User: How does this starting minibinder sit on its target, a T6SS immunity protein Tdi1 C-terminal domain-containing protein from Planctomycetia?

Target: MEITLNDLTINPEGIDIDELLNDWAWAMPEPMRPVLLTALGDLFAQGESGAVYFIDVIEGDIRPVAEDGSTFEELLSDTEFVTDHLFPARVVELRDAGIELEANQVYSHQQPLVLGGSDELENYETSEVSVYISILGQIHEQVKDLPEGTVISDVEIEDIE

Starting design: LTEEDKKLSLPERLFKYLYGPEPIHIKVMIPPEGMTEEEYFEYLLRRYYEYRGDRRDEKWRIR

A model of the two together, with the target as the first chain:
């Protein structure tokens, strides 16, 4: 079982990188642009300050991980960093379950966890990465201020073109 | 890093390294000495589940 960093990331060719994070602007501490897309649908983005952030689309948060691009590049060879942000064993588990990514796809939940879906393999599918990131940004924006324990019955999603 | 690579932006360098005509293949999931591949896989998978469970229990209140 030989896994490389390529198996844990998504080739950005053909993806509109400049528009990818439009639905996450509400969560940004500064303007930022994607620098690395992961197979599980999370991503890293670099802010105008040079800092690199991790965008956890399932949790709906954005956190800094490196002061600059050079530090981030070094972290991509750090076993603990890769384990804790790219989750290689989970990616292998999904592949072993027969869920294969096509070009520009990421692993996604059929029902988002934030809307009551489970993180079981049976609730996984694949989605086009731009659609996935946009939908989760819209959902998290709508639920971010709700009290803990609130029942969520409706969420408005704008069409993704 | 070559001198040409130093002129590239971060996303351009990562694209070249991972998806260019001569990509660099950084291997992951290499078991530490004394651990089998299966043992290491299960350990890393347990770490994933602990991460997902801990964060979800604190944030998700749906139903």
């Amino acid at each position: 079982m030989e896994i490389t960093l390529n198996d844990l990331t998504i080739n950005p060719e053909g993806i509109d990188i400049d528009e990818l994070l439009n639905d996450w602007a509400w969560a940004m501490p500064e303007p930022m642009r994607p620098v690395l897309l992961t197979a599980l649908g999370d991503l890293f983005a670099q802010g105008e300050s040079g800092a690199v952030y991790f965008i956890d689309v399932i949790e709906g948060d954005i956190r800094p991980v490196a002061e600059d691009g050079s530090t981030f590049e070094e972290l991509l060879s750090d076993t603990e960093f890769v384990t804790d942000h790219l989750f290689p064993a989970r990616v292998v588990e999904l592949r072993d379950a027969g869920i294969e990514l096509e070009a520009n796809q990421v692993y996604s939940h059929q029902q988002p966890l934030v809307l009551g879906g489970s993180d079981e393999l049976e609730n996984y599918e694949t989605s086009e990465v731009s659609v996935y990131i946009s939908i989760l940004g819209q959902i998290h924006e709508q639920v971010k201020d709700l009290p803990e324990g609130t029942v969520i019955s409706d969420v408005e999603i704008e069409d993704i073109e | 890093l070559t001198e040409e690579d130093k002129k590239l932006s971060l996303p351009e360098r990562l694209f070249k390294y991972l998806y260019g005509p001569e990509p660099i293949h950084i291997k992951v999931m290499i078991p530490p000495e004394g651990m089998t591949e299966e043992e290491y896989f299960e350990y890393l998978l347990r770490r994933y589940y602990e991460y997902r469970g801990d964060r979800r229990d604190e944030k998700w209140r749906i139903r």

Reply: Every structure and binding effect described here is computed, not measured. On the binder's second helix, L10 and L14 rest against target V35 and F72, while Y19 hydrogen-bonds to target T9 and I10. Binder loop residues I26 and V28 pair backbones with target L5 and I3. The third helix sets L45 against target A89 and E93, and Y48 against target F87, R90 and D119. The tail reaches target V114.

User: What does the first trial, F15G/R61K, do?

Reply: Affinity is expected to stay about the same, so the starting design is retained. Binder F15 gives up its contact with target P12, and R61 its contact with target G149, suggesting neither is essential.

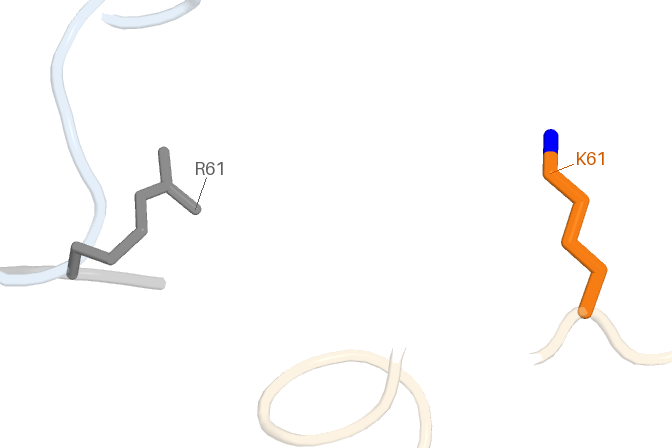
R61K, with the old binder laid onto the new pose; old side chains are gray, new ones orange and target residues blue, though none is near enough to draw here. In every panel, a dashed line is a polar contact in that particular model; the text goes by what most predictions agree on, which may be fewer bonds.

User: And K59R in the tail?

Reply: No real change in affinity is expected, and it is not kept. Lysine forms a salt bridge with target D61 and a hydrogen bond to the target's E59 backbone. Arginine forms a salt bridge with E59 instead, plausibly an even trade.

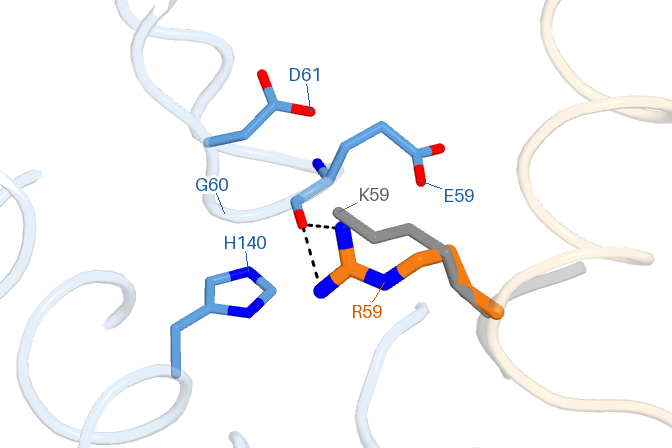
K59R beside target E59, D61 and H140.

User: What about F41L/W60R?

Reply: This pair is expected to reduce affinity. The smaller leucine still touches target A89 and V92, but not M1 or E93. Position 60 trades target V114 and H140 for a salt bridge with E148, and binder I62 loses hydrophobic contacts. Either substitution could be responsible.

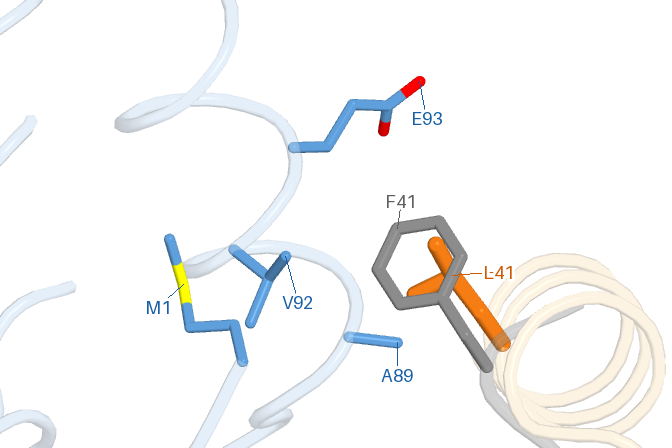
F41L with target M1, A89, V92 and E93.

User: How does Y19Q/V28I fare?

Reply: It is expected to reduce affinity greatly. The variant cannot be placed reliably, so its contacts are unknown. Glutamine removes the ring lying along target T9 to P12, while isoleucine enlarges a side chain beside target I3 and L8. Losing the ring seems the larger disturbance, but the trial does not separate them.

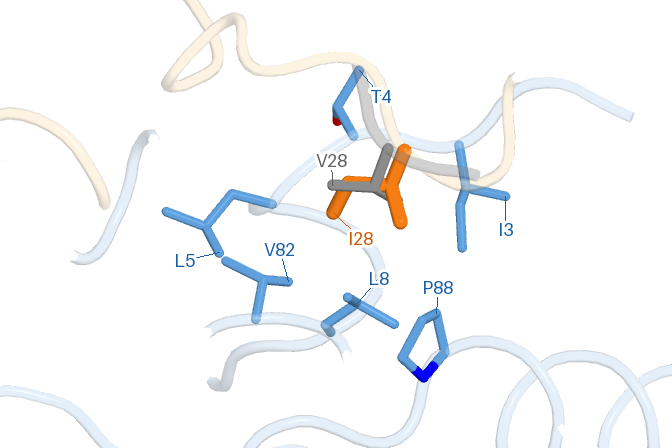
V28I with target I3, T4, L8 and V82.

User: What happens with V28L/R55K?

Reply: Expected affinity hardly moves, and the starting design stays. Leucine preserves the backbone pairing with target I3 and also reaches V82, so there appears to be room. Lysine keeps the salt bridge to target D61 but loses the one to E59.

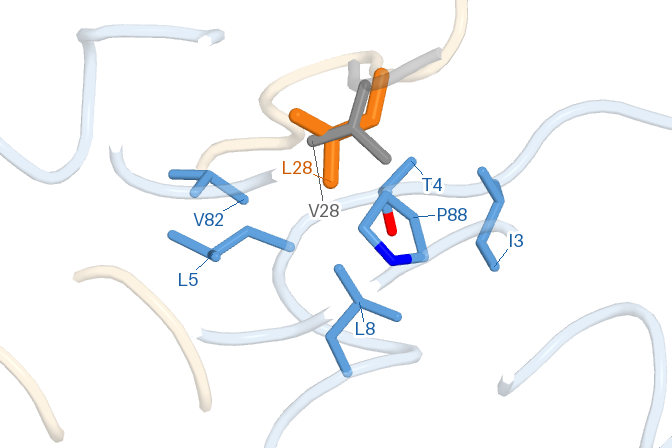
V28L among target I3, T4, L8 and V82.

User: And L44V/Y48V on the third helix?

Reply: A large reduction in affinity is expected, and no dependable bound arrangement emerges. Originally, binder L44 touches target T83, while Y48 lies against target F87 and R90 and hydrogen-bonds to D119 and Y124. Valine lacks tyrosine's reach and hydroxyl and suits helices poorly, so both substitutions could contribute.

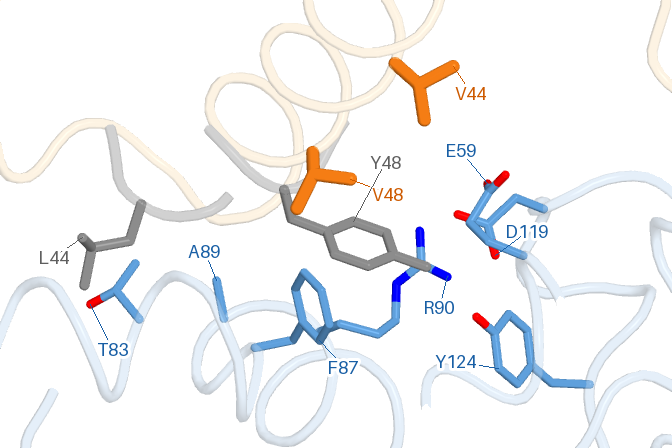
L44V/Y48V with target T83, F87, R90, D119 and Y124.

User: What does K27Y/M29G/W60R do?

Reply: Together they are expected to reduce affinity. Binder position 27 exchanges a salt bridge with target E2 for contact with T4. Glycine gives up methionine's packing against target P88 and A89, and binder R60 finds no lasting partner. Any of these losses might matter.

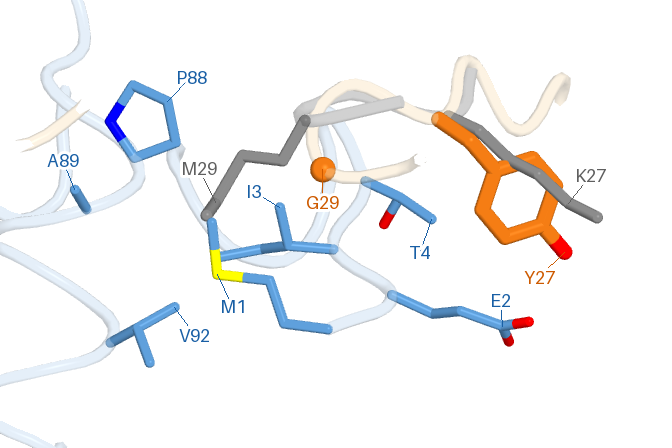
K27Y/M29G near target E2, T4, P88 and A89.

User: How about L14M/W60F?

Reply: This trial is expected to enhance affinity, and it becomes the best design so far. Methionine keeps target V35 and trades F72 for E73 and L76. Phenylalanine keeps target V114, leaves H140 and settles among V143, L146, T150 and I152, while the tail gains backbone hydrogen bonds to target G149, T150 and I152. The smaller ring may fit this largely hydrophobic patch better, though neither substitution is tested alone.

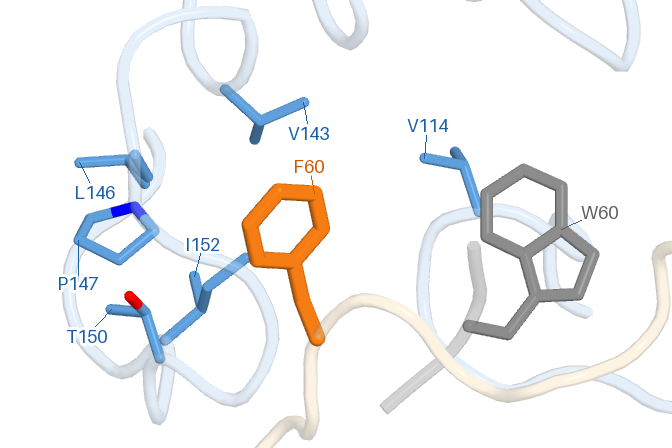
W60F with target V114, V143, L146, T150 and I152, the old binder laid onto the new pose.

User: Building on that design, what does L45H do?

Reply: It is expected to reduce affinity sharply. Histidine hydrogen-bonds to target E93 but gives up leucine's packing against A89 and E93, and binder Y49 loses its own bond to E93. A nonpolar fit seems worth more here than a new polar contact.

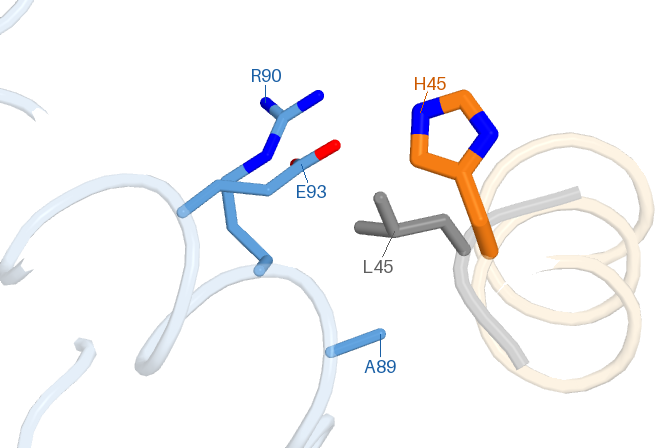
L45H beside target A89, R90 and E93.

User: And Y48N?

Reply: Expect a steep reduction in affinity. Asparagine still touches target F87 and bonds to the T83 backbone, but loses tyrosine's contacts with R90, D119 and Y124. Binder Y49 also loses its hydrogen bonds to target R90 and E93. This single substitution suggests that the long aromatic side chain supports the surrounding network.

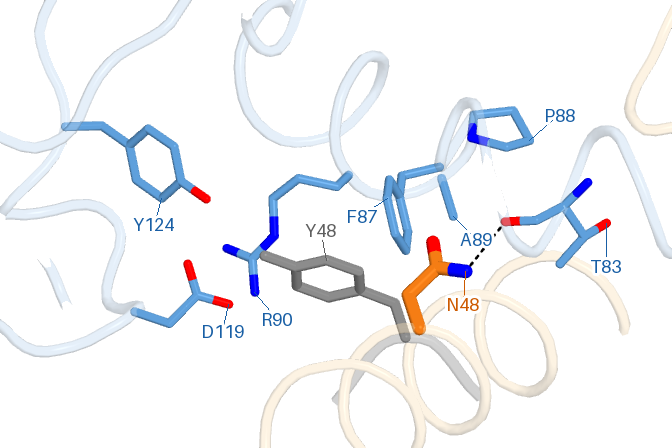
Y48N with target T83, F87, R90, D119 and Y124.

User: What comes of L45S/R56F?

Reply: The pair is expected to reduce affinity. Serine, like histidine, replaces leucine's packing with a hydrogen bond to target E93, and binder Y49 again loses that partner. Binder R56 only grazes the target, whereas phenylalanine meets target I58, L113 and V114. That might offset some of the loss, but its effect is not isolated.

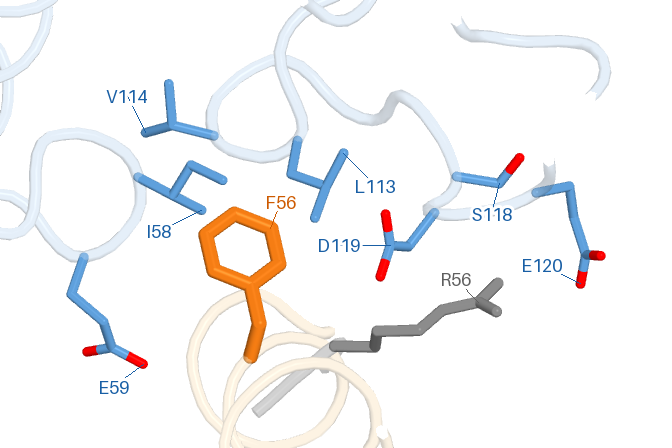
R56F near target I58, L113, V114 and D119.

User: What about Y48V/R55N?

Reply: Affinity is expected to be greatly reduced. There is no trustworthy placement from which to read new contacts. The substitutions remove the tyrosine that reaches target D119 and Y124 and the charge that pairs with target E59. The outcome fits the other Y48 replacements, though R55N may contribute.

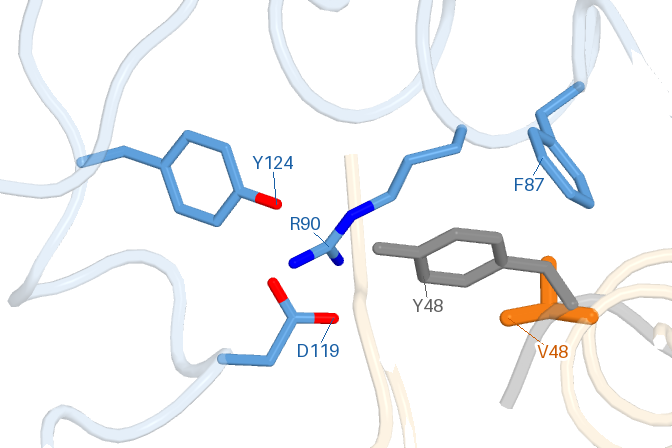
Y48V with target F87, R90, D119 and Y124, the variant laid onto the earlier design's pose.

User: And I26Q in the loop?

Reply: On its own, it is expected to enhance affinity, so it joins L14M/W60F in the best design so far. Glutamine preserves both the backbone pairing and the packing with target L5, and adds a hydrogen bond to the target's L76 backbone. Isoleucine's side chain cannot make that bond, which probably explains the gain.

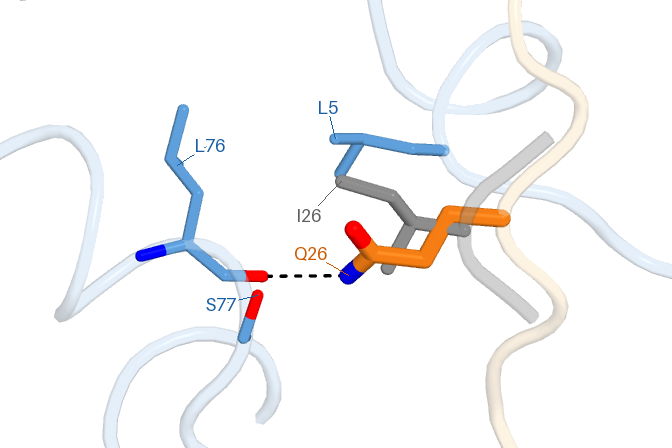
I26Q beside target L5, L76 and S77.

User: What does K59R do in this background?

Reply: It is expected to leave affinity essentially unchanged and is not carried forward. Here lysine only brushes target L113, while arginine pairs backbones with target G149. That bond needs no particular side chain and brings no evident benefit.

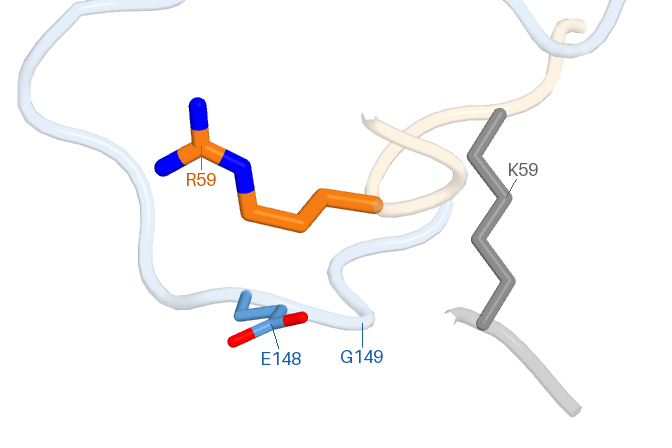
K59R near target E148 and G149, the old binder laid onto the new pose.

User: How does F15Y/Y17R/I24A turn out?

Reply: The combination is expected to enhance affinity, and all three enter the best design so far. Binder Y15 keeps the ring against target P12 and adds a hydrogen bond to E13. Position 17, previously without a stable partner, now bonds to target S77 and the E73 backbone. Position 24 only skims target N6 either way. The new hydrogen bonds are a plausible cause, but credit cannot be divided.

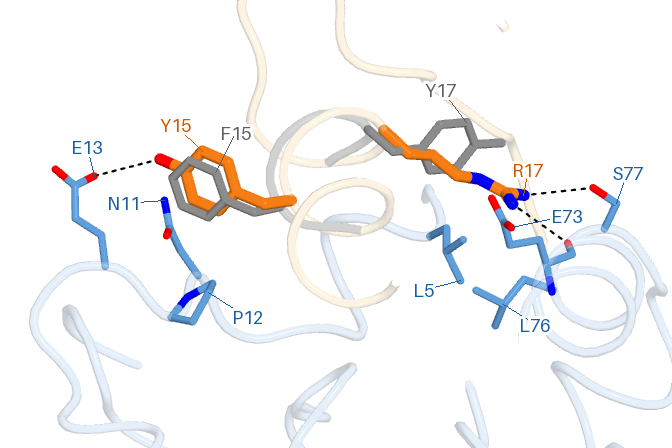
F15Y/Y17R with target P12, E13, E73 and S77.

User: And L18R/Q26R/L45K?

Reply: These are expected to reduce affinity severely. Binder R18 stays with target N6 but loses leucine's packing against L5 and T9. Binder R26 loses the hydrogen bonds to target L5 and L76, and K45 retains target E93 but not A89 or R90. Long charged side chains may suit these close-fitting sites poorly, though their separate effects are unknown.

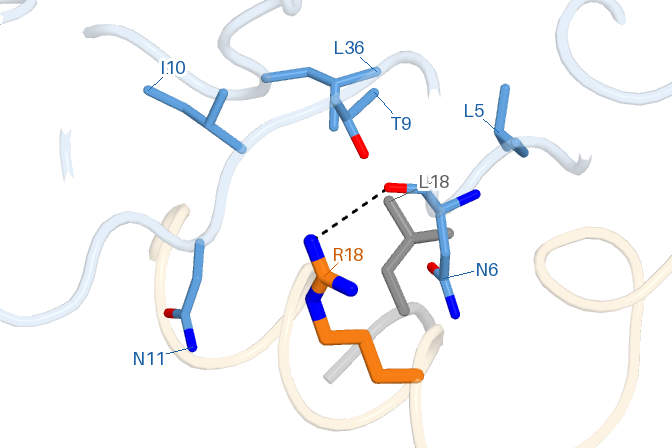
L18R among target L5, N6, T9 and L36.

User: Which design is best overall?

Reply: The one carrying L14M/F15Y/Y17R/I24A/I26Q/W60F. Its interface is confidently predicted, and the substitutions together are expected to enhance affinity greatly over the start.

Final design: LTEEDKKLSLPERMYKRLYGPEPAHQKVMIPPEGMTEEEYFEYLLRRYYEYRGDRRDEKFRIR

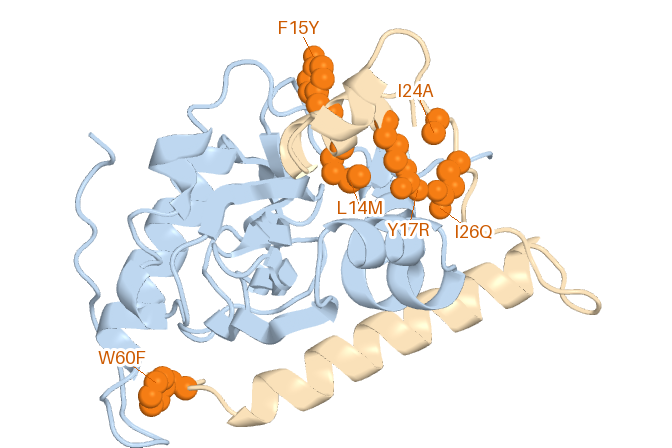
The final complex, with the target pale blue, the binder pale orange and side chains that differ from the start as orange spheres.

User: So what does this target want from a binder?

Reply: The predictions most clearly favor tyrosine at binder position 48, reaching target D119 and Y124, and nonpolar leucine at 45, against target A89 and E93. They favor a loop that pairs backbones with target I3 and L5, with glutamine at 26 adding a bond to target L76.

With less certainty, because the substitutions come in groups, they favor methionine at binder position 14, leucine at 18, tyrosine at 19, hydrogen-bond donors at 15 and 17, and phenylalanine at 60 against the target's V114 patch. Lysine and arginine look interchangeable at binder position 59.

They disfavor shortening binder Y48 or putting polar residues at 45, and combinations that trim F41 or M29 while placing arginine at 60. Added hydrogen bonds tend to be favored where the existing packing survives, and disfavored where they replace it.